Mutations in an antibody Fv modelled against a SpoIIAA-like protein from Nannocystis

Target sequence: MPFRYEELVTPRGRPYVRVHVSGDISLGDAEEYVTRFLGPYRGRHVLSVVASGTEYSAKARKHLLSMSDAGPHATVTTSALVRAAINLMTRFANTGKYRVFADEFEAMAWLDDQEA

Starting Fv: VH: EVQLVESGGGLVQPGGSLRLSCAASGFTFEYFRDNWVRQAPGKGLEWVGQIIKTTSGPTTHYAESVKGRFTISRDDSKNSLYLQMNSLKTEDTAVYYCARTRAYGPYGDGYWGQGTTVTVSS VL: DIVMTQTPLSLSVTPGQPASISCKSSQSLRLTEKLLALNWVLQKPGQSPQRLIYEVSKRASGVPDRFSGSGSGTDFTLKISRVEAEDVGVYYCMQNRKTLTFGQGTKLEIK

Folding the sequences together gives this model.
Amino acid sequence: MPFRYEELVTPRGRPYVRVHVSGDISLGDAEEYVTRFLGPYRGRHVLSVVASGTEYSAKARKHLLSMSDAGPHATVTTSALVRAAINLMTRFANTGKYRVFADEFEAMAWLDDQEA
Amino acid sequence: EVQLVESGGGLVQPGGSLRLSCAASGFTFEYFRDNWVRQAPGKGLEWVGQIIKTTSGPTTHYAESVKGRFTISRDDSKNSLYLQMNSLKTEDTAVYYCARTRAYGPYGDGYWGQGTTVTVSS
Amino acid sequence: DIVMTQTPLSLSVTPGQPASISCKSSQSLRLTEKLLALNWVLQKPGQSPQRLIYEVSKRASGVPDRFSGSGSGTDFTLKISRVEAEDVGVYYCMQNRKTLTFGQGTKLEIK
Repeated sequence: MPFRYEELVTPRGRPYVRVHVSGDISLGDAEEYVTRFLGPYRGRHVLSVVASGTEYSAKARKHLLSMSDAGPHATVTTSALVRAAINLMTRFANTGKYRVFADEFEAMAWLDDQEA
Repeated sequence: EVQLVESGGGLVQPGGSLRLSCAASGFTFEYFRDNWVRQAPGKGLEWVGQIIKTTSGPTTHYAESVKGRFTISRDDSKNSLYLQMNSLKTEDTAVYYCARTRAYGPYGDGYWGQGTTVTVSS
Repeated sequence: DIVMTQTPLSLSVTPGQPASISCKSSQSLRLTEKLLALNWVLQKPGQSPQRLIYEVSKRASGVPDRFSGSGSGTDFTLKISRVEAEDVGVYYCMQNRKTLTFGQGTKLEIK
């Protein structure tokens, strides 16, 4: 399973979902992820932590970036190139509820500051 | 109630070893950083090191003055934090506190234990 | 890595008068657009450090409102509007943006 989900509470007492992401992410995996966050987890604050070595197919990346009306979403990854690319794409999509970080604690602080 | 209690301090000769424990209770939330902080007699607070639990597993960081000699660990089943001190020097003499902090939010200023005294002397 | 510099290192105040302590960091303590990882702790004589202020300006539970904190990315201030005898001790600013580092401490005494 490329996604492991946990329902947790932020330092300020806000419910959120943490997702551990690993392995090779297919379009089907991305579709399941989006379905979950537009359905049972709709509106939830989300922290995705991407393990080293995780790879996304081009179709999976495109599908994940098309997600709208989801709650605030922070992604943590060690890849500086991926972070730069995602940050640029989200600026063009005007989706101020999605941001990428190198540091999990900075990501959580940003996420906790976002209103649902 | 949240509580931190240090133990394991004592008198030890230079070059010796000592293991400190910090028992935590009432702590179940994410994003705490567990620290050891020491205070030499008549001096200010000095950070020793920390262990951070992240989604990818625990990581440790150490002050340069103790790196290679001190090791921080956790035992989640016992809700305990440990400081293994090896190759002790007289300048390691201090009261040692455990402190549980966050980068932000409640307890950014930390929970602090009562301290345990380590004396390194011939 | 992040150096915290407090001034003054010692402060003697008449009861009922205000006190002010400055803290400067060698690097920005900003975590988010809205959050700075600057805290204050108080160590009363013979005691361990205790909670005082977190997130620059938020008082810990039980801290009287005569304590206030303010500041920006690298420059921070703790103020006590009316010093009382129970306020004696050593005040430390501390950052926890990366690791945990402390200012030198400011000893507050009553005249």

The site on the SpoIIAA-like target centres on a helix that presents hydrophobic Phe105, Met108, Ala109 and Trp110 among acidic Glu104, Glu106, Asp112 and Asp113. A loop contributes Pro11 and Arg12, and nearby strands contribute Arg18, His20 and Val49.

Binder residues are marked HC (heavy chain) or LC (light chain), and unmarked residues belong to the target. Numbering is sequential along each chain. Each candidate is made from the template, the best design so far. All structures and binding outcomes here are computed predictions, not measurements.

The first candidate is HC T55S + LC T32E. HC Thr55, in CDR-H2, touches His20 and Val49 and hydrogen-bonds to Glu104. LC Thr32, in CDR-L1, touches Ala109 and Trp110 and hydrogen-bonds to Asp113. Introduced into the starting design, the pair produces a predicted loss in binding and is dropped. No reliable pose emerges. A glutamate beside Asp113 may be repelled, but this candidate cannot separate the mutations.

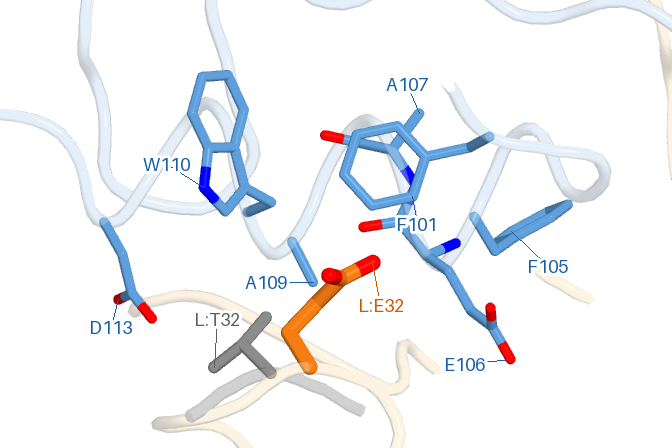
LC T32E overlaid on the template pose near target Ala109, Trp110 and Asp113, with the old side chain gray, the new one orange and target residues blue. These views use one predicted model apiece and draw its polar contacts as dashes; a bond that most other predictions lack is treated as absent in the text.

LC T99G removes a CDR-L3 side chain that has no stable contact with the target. The predicted hold is looser, and the template stands. The complex cannot be placed with confidence, and contacts do not explain the loss, although glycine may make the loop too flexible.

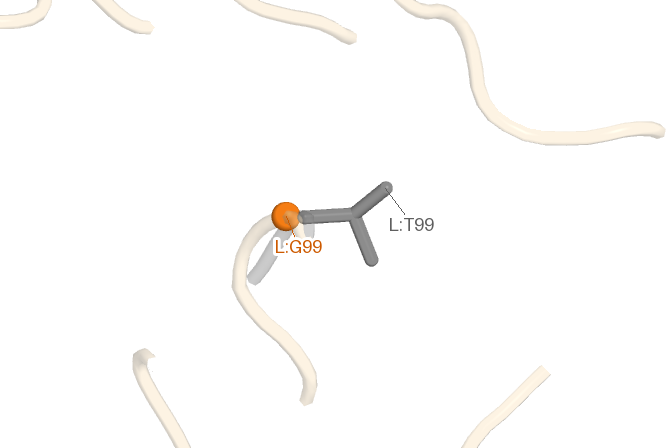
LC T99G overlaid on the template pose, with no target residue close enough to draw.

HC R33K changes a CDR-H1 arginine that lies against Phe105. The predicted result is poorer binding, so arginine stays. The new pose is uncertain. Since lysine preserves the charge, what matters may be the flat guanidinium group, which can stack on an aromatic ring.

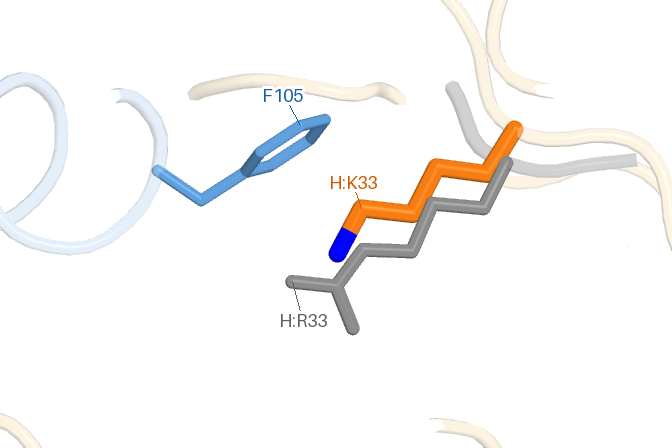
HC R33K overlaid on the template pose beside target Phe105.

HC T55W puts a large aromatic group in place of the threonine contacting His20, Val49 and Glu104. Its predicted binding parallels that of the template, which is retained. Tryptophan keeps the backbone hydrogen bond to Glu104 and spreads over Val49 to Ala51 and Val76 to Thr78. This wider packing may offset the loss of the His20 contact and the side-chain bond to Glu104.

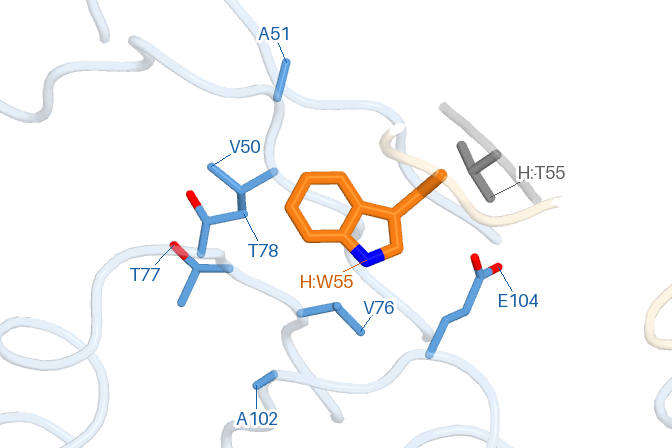
HC T55W among target Val50, Ala51, Val76, Thr77, Thr78 and Glu104.

LC L35T replaces a CDR-L1 leucine resting against Arg12 and Asp113. Introduced into the template, it produces a predicted gain in binding and is carried forward. Threonine hydrogen-bonds to those same residues, and its hydroxyl probably suits their charged groups better than a hydrocarbon does.

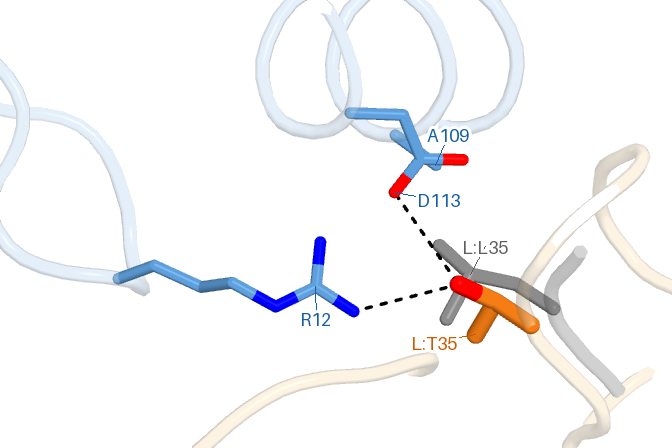
LC L35T with target Arg12, Ala109 and Asp113.

HC Y31I alters a CDR-H1 tyrosine that contacts Pro11, Glu104, Phe105 and Met108 and hydrogen-bonds to Glu104. The modelled hold is neither tighter nor looser, and tyrosine stays. Isoleucine touches only Glu104 and Phe105, and LC Thr35 loses its bond to Asp113. In possible compensation, HC Thr55 gains packing and a hydrogen bond with Arg18, and HC Ala103 meets Phe105.

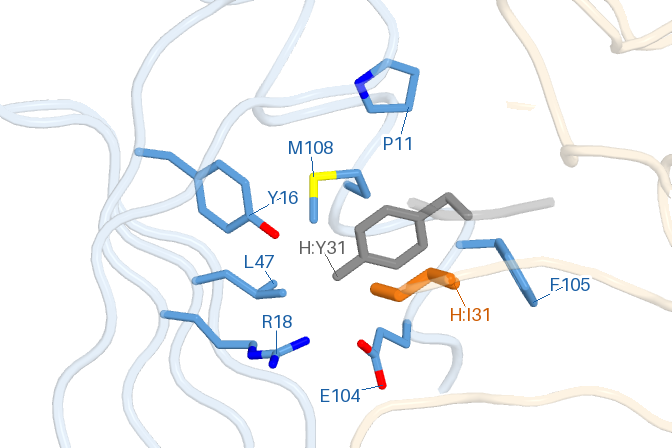
HC Y31I with target Pro11, Arg18, Glu104, Phe105 and Met108.

LC L31R places a positive charge where a CDR-L1 leucine lies against Glu106 and Ala109. The prediction is much poorer binding, and the mutation is discarded. No dependable pose results. Despite the acidic surroundings, the spot over Ala109 seems to prefer compact nonpolar packing to a long, charged side chain.

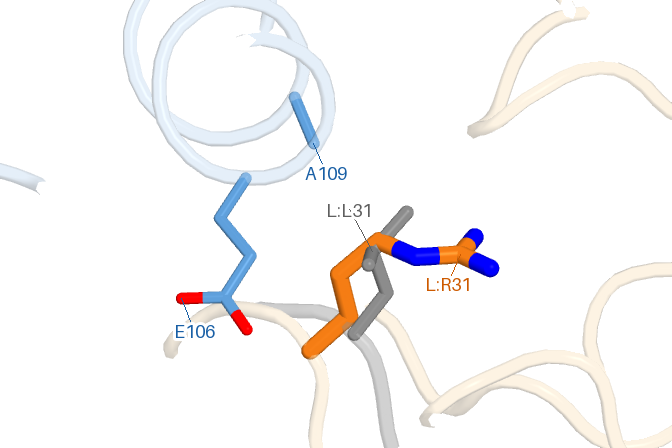
LC L31R beside target Glu106 and Ala109.

LC E33D shortens a CDR-L1 glutamate that forms a salt bridge with target Arg99. In predicted binding, this candidate underperforms the template by a wide margin and is set aside. Its contacts are unresolved. Aspartate may fall short of Arg99, or its carboxylate, closer to the backbone, may disturb the shape of the loop.

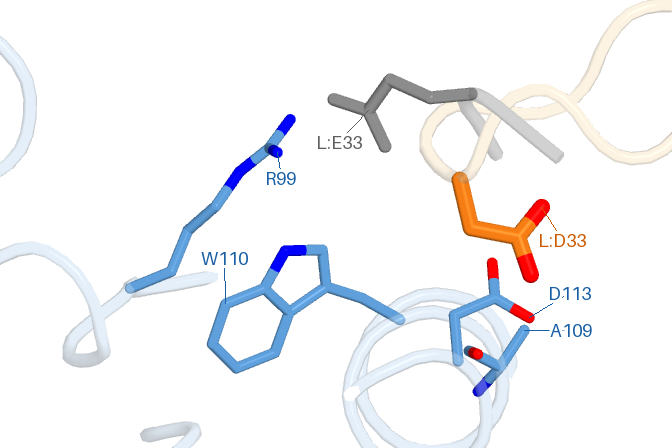
LC E33D overlaid on the template pose near target Arg99, Ala109, Trp110 and Asp113.

HC Y104F removes the hydroxyl from a CDR-H3 tyrosine. That residue nestles among Pro11, Arg12, Met108, Ala109 and Asp112, hydrogen-bonding to Asp112 and the Met108 backbone. The mutation produces a large loss in computed binding and is not kept. No convincing pose is found. Phenylalanine retains the ring, so the hydroxyl's bonds appear central to anchoring this loop on the helix.

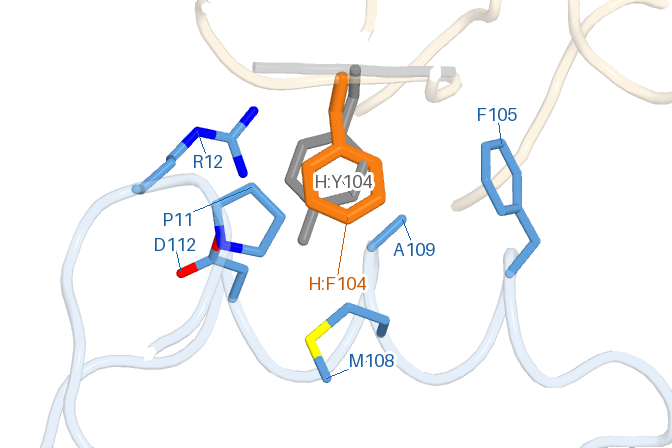
HC Y104F among target Pro11, Arg12, Met108, Ala109 and Asp112.

LC T32S takes a methyl group from the threonine that touches Ala109 and Trp110 and bonds to Asp113. The predicted hold is tighter, and this candidate becomes the template. Serine gives up Trp110 but keeps the other contacts, while the backbones of LC Glu33 and LC Lys34 gain hydrogen bonds to Asp113. The smaller side chain probably lets the loop settle around that aspartate.

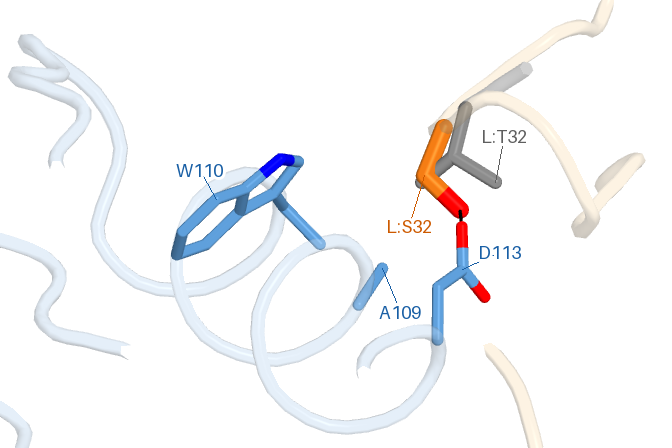
LC T32S with target Ala109, Trp110 and Asp113.

LC E33K reverses the charge of a residue that now contacts Asp113 through its backbone and no longer pairs with Arg99. Predicted binding is essentially unaffected, so glutamate stays. Lysine makes the same backbone bond, which may explain the tolerance. The earlier loss with aspartate could therefore reflect loop shape more than charge pairing, though the templates differ.

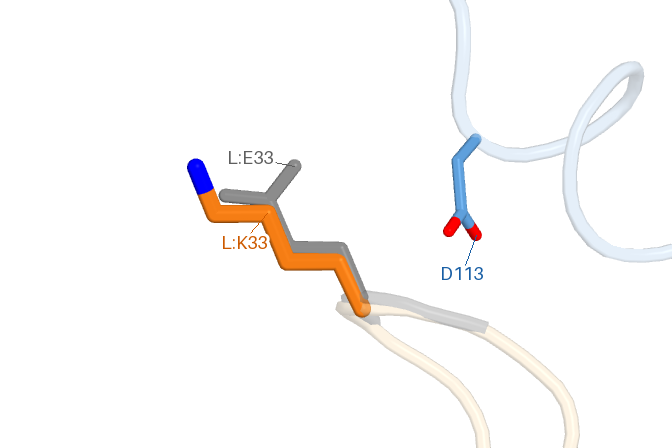
LC E33K beside target Asp113.

HC T55S + HC T101I changes the threonine contacting His20, Val49 and Glu104, together with a CDR-H3 threonine that has no persistent target contact. The candidate outperforms the template in predicted binding, and both mutations are carried forward. Serine loses His20 but keeps Val49 and the backbone and side-chain bonds to Glu104. Isoleucine makes no lasting target contact and might act by supporting its loop. The contacts do not explain the gain, and neither mutation can be credited alone. The tolerance of serine here does point to LC T32E as the likelier problem in the first candidate.

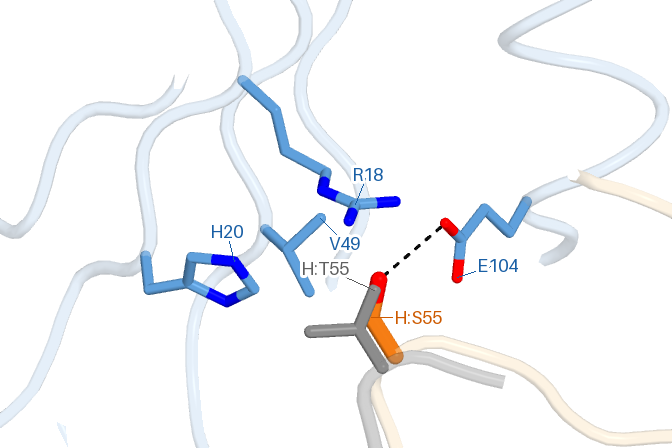
HC T55S with target Arg18, His20, Val49 and Glu104.

HC Y31M replaces the tyrosine that lies over Pro11, Glu104, Phe105 and Met108 and now hydrogen-bonds to Arg18 as well as Glu104. It produces no net change in predicted binding and is not adopted. Methionine preserves the packing without the hydrogen bonds. Together with the isoleucine result, this suggests that the position mainly supplies hydrophobic contact.

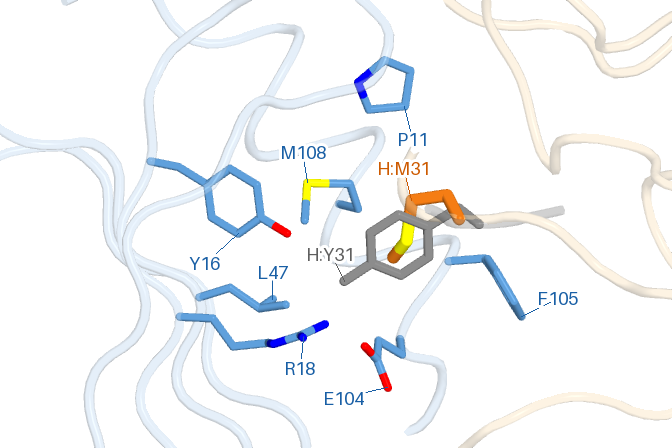
HC Y31M with target Pro11, Arg18, Glu104, Phe105 and Met108.

HC S55N + LC K34G alters the serine that touches Val49 and bonds to Glu104, and a CDR-L1 lysine that rests on Asp113 and shares backbone-mediated hydrogen bonds with it. The modelled hold is far looser, and the template stands. No trustworthy pose is obtained. Glycine may slacken the loop around Asp113, or asparagine may bond poorly to Glu104, and these effects cannot be separated. Bulk alone is an unlikely cause, since tryptophan is tolerated at HC position 55.

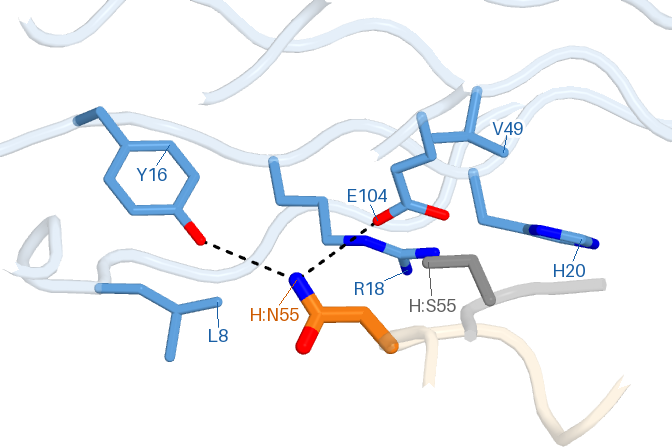
HC S55N with target Arg18, His20, Val49 and Glu104.

LC E55W replaces the CDR-L2 glutamate that forms a salt bridge with Arg12. The predicted result is much poorer binding, so glutamate is retained. The candidate has no well-defined pose. Loss of the charge pair is a likely cause, perhaps compounded by the bulk of the indole ring.

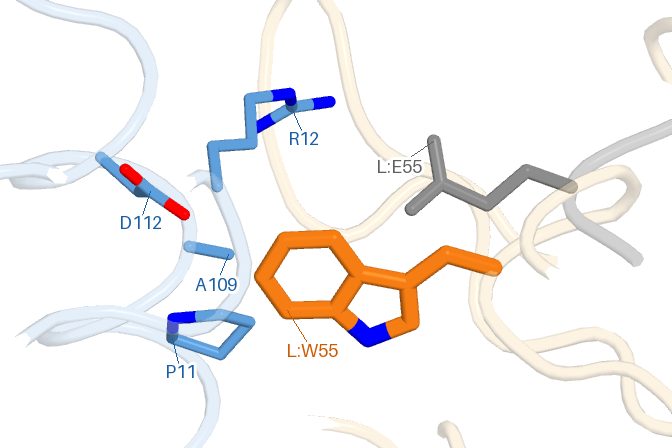
LC E55W near target Pro11, Arg12, Ala109 and Asp112.

The best design overall carries HC T55S + HC T101I + LC T32S + LC L35T. It is predicted to bind far better than the starting Fv, and its interface is modelled with moderate confidence.

Final Fv: VH: EVQLVESGGGLVQPGGSLRLSCAASGFTFEYFRDNWVRQAPGKGLEWVGQIIKTSSGPTTHYAESVKGRFTISRDDSKNSLYLQMNSLKTEDTAVYYCARIRAYGPYGDGYWGQGTTVTVSS VL: DIVMTQTPLSLSVTPGQPASISCKSSQSLRLSEKTLALNWVLQKPGQSPQRLIYEVSKRASGVPDRFSGSGSGTDFTLKISRVEAEDVGVYYCMQNRKTLTFGQGTKLEIK

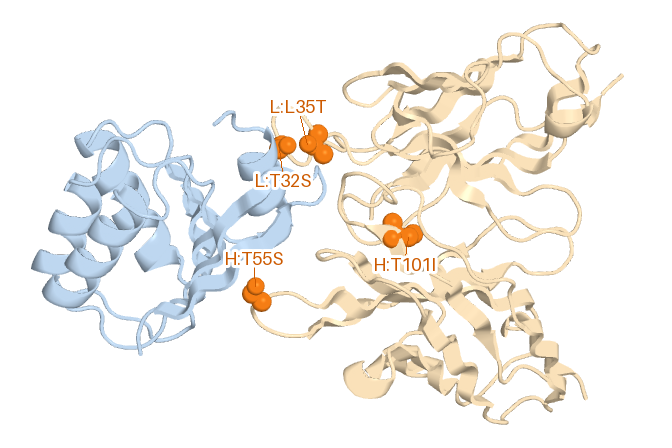
The whole final complex, with the target pale blue, the binder pale orange and the side chains that differ from the start as orange spheres.

Against this target, the predictions favor a binder that covers the hydrophobic face of the helix and hydrogen-bonds to its acidic residues. They favor tyrosine at HC 104, reaching Asp112 and the Met108 backbone, arginine at HC 33 against Phe105, leucine at LC 31 over Ala109, and glutamate at LC 55 opposite Arg12. Around Asp113 they prefer small hydroxyl-bearing side chains, serine at LC 32 and threonine at LC 35, with the intervening backbone also bonding to the aspartate.

Other positions allow more choice. HC 31 accepts tyrosine, isoleucine or methionine, and LC 33 accepts glutamate or lysine once LC Ser32 is present. HC 55 keeps its backbone bond to Glu104 as threonine, tryptophan or serine, with serine favored in combination with HC Ile101. The predictions argue against arginine at LC 31, tryptophan at LC 55, glycine at LC 99 and, less certainly, glutamate at LC 32. They also disfavor the pair HC S55N + LC K34G and the seemingly conservative exchanges HC Y104F, HC R33K and LC E33D.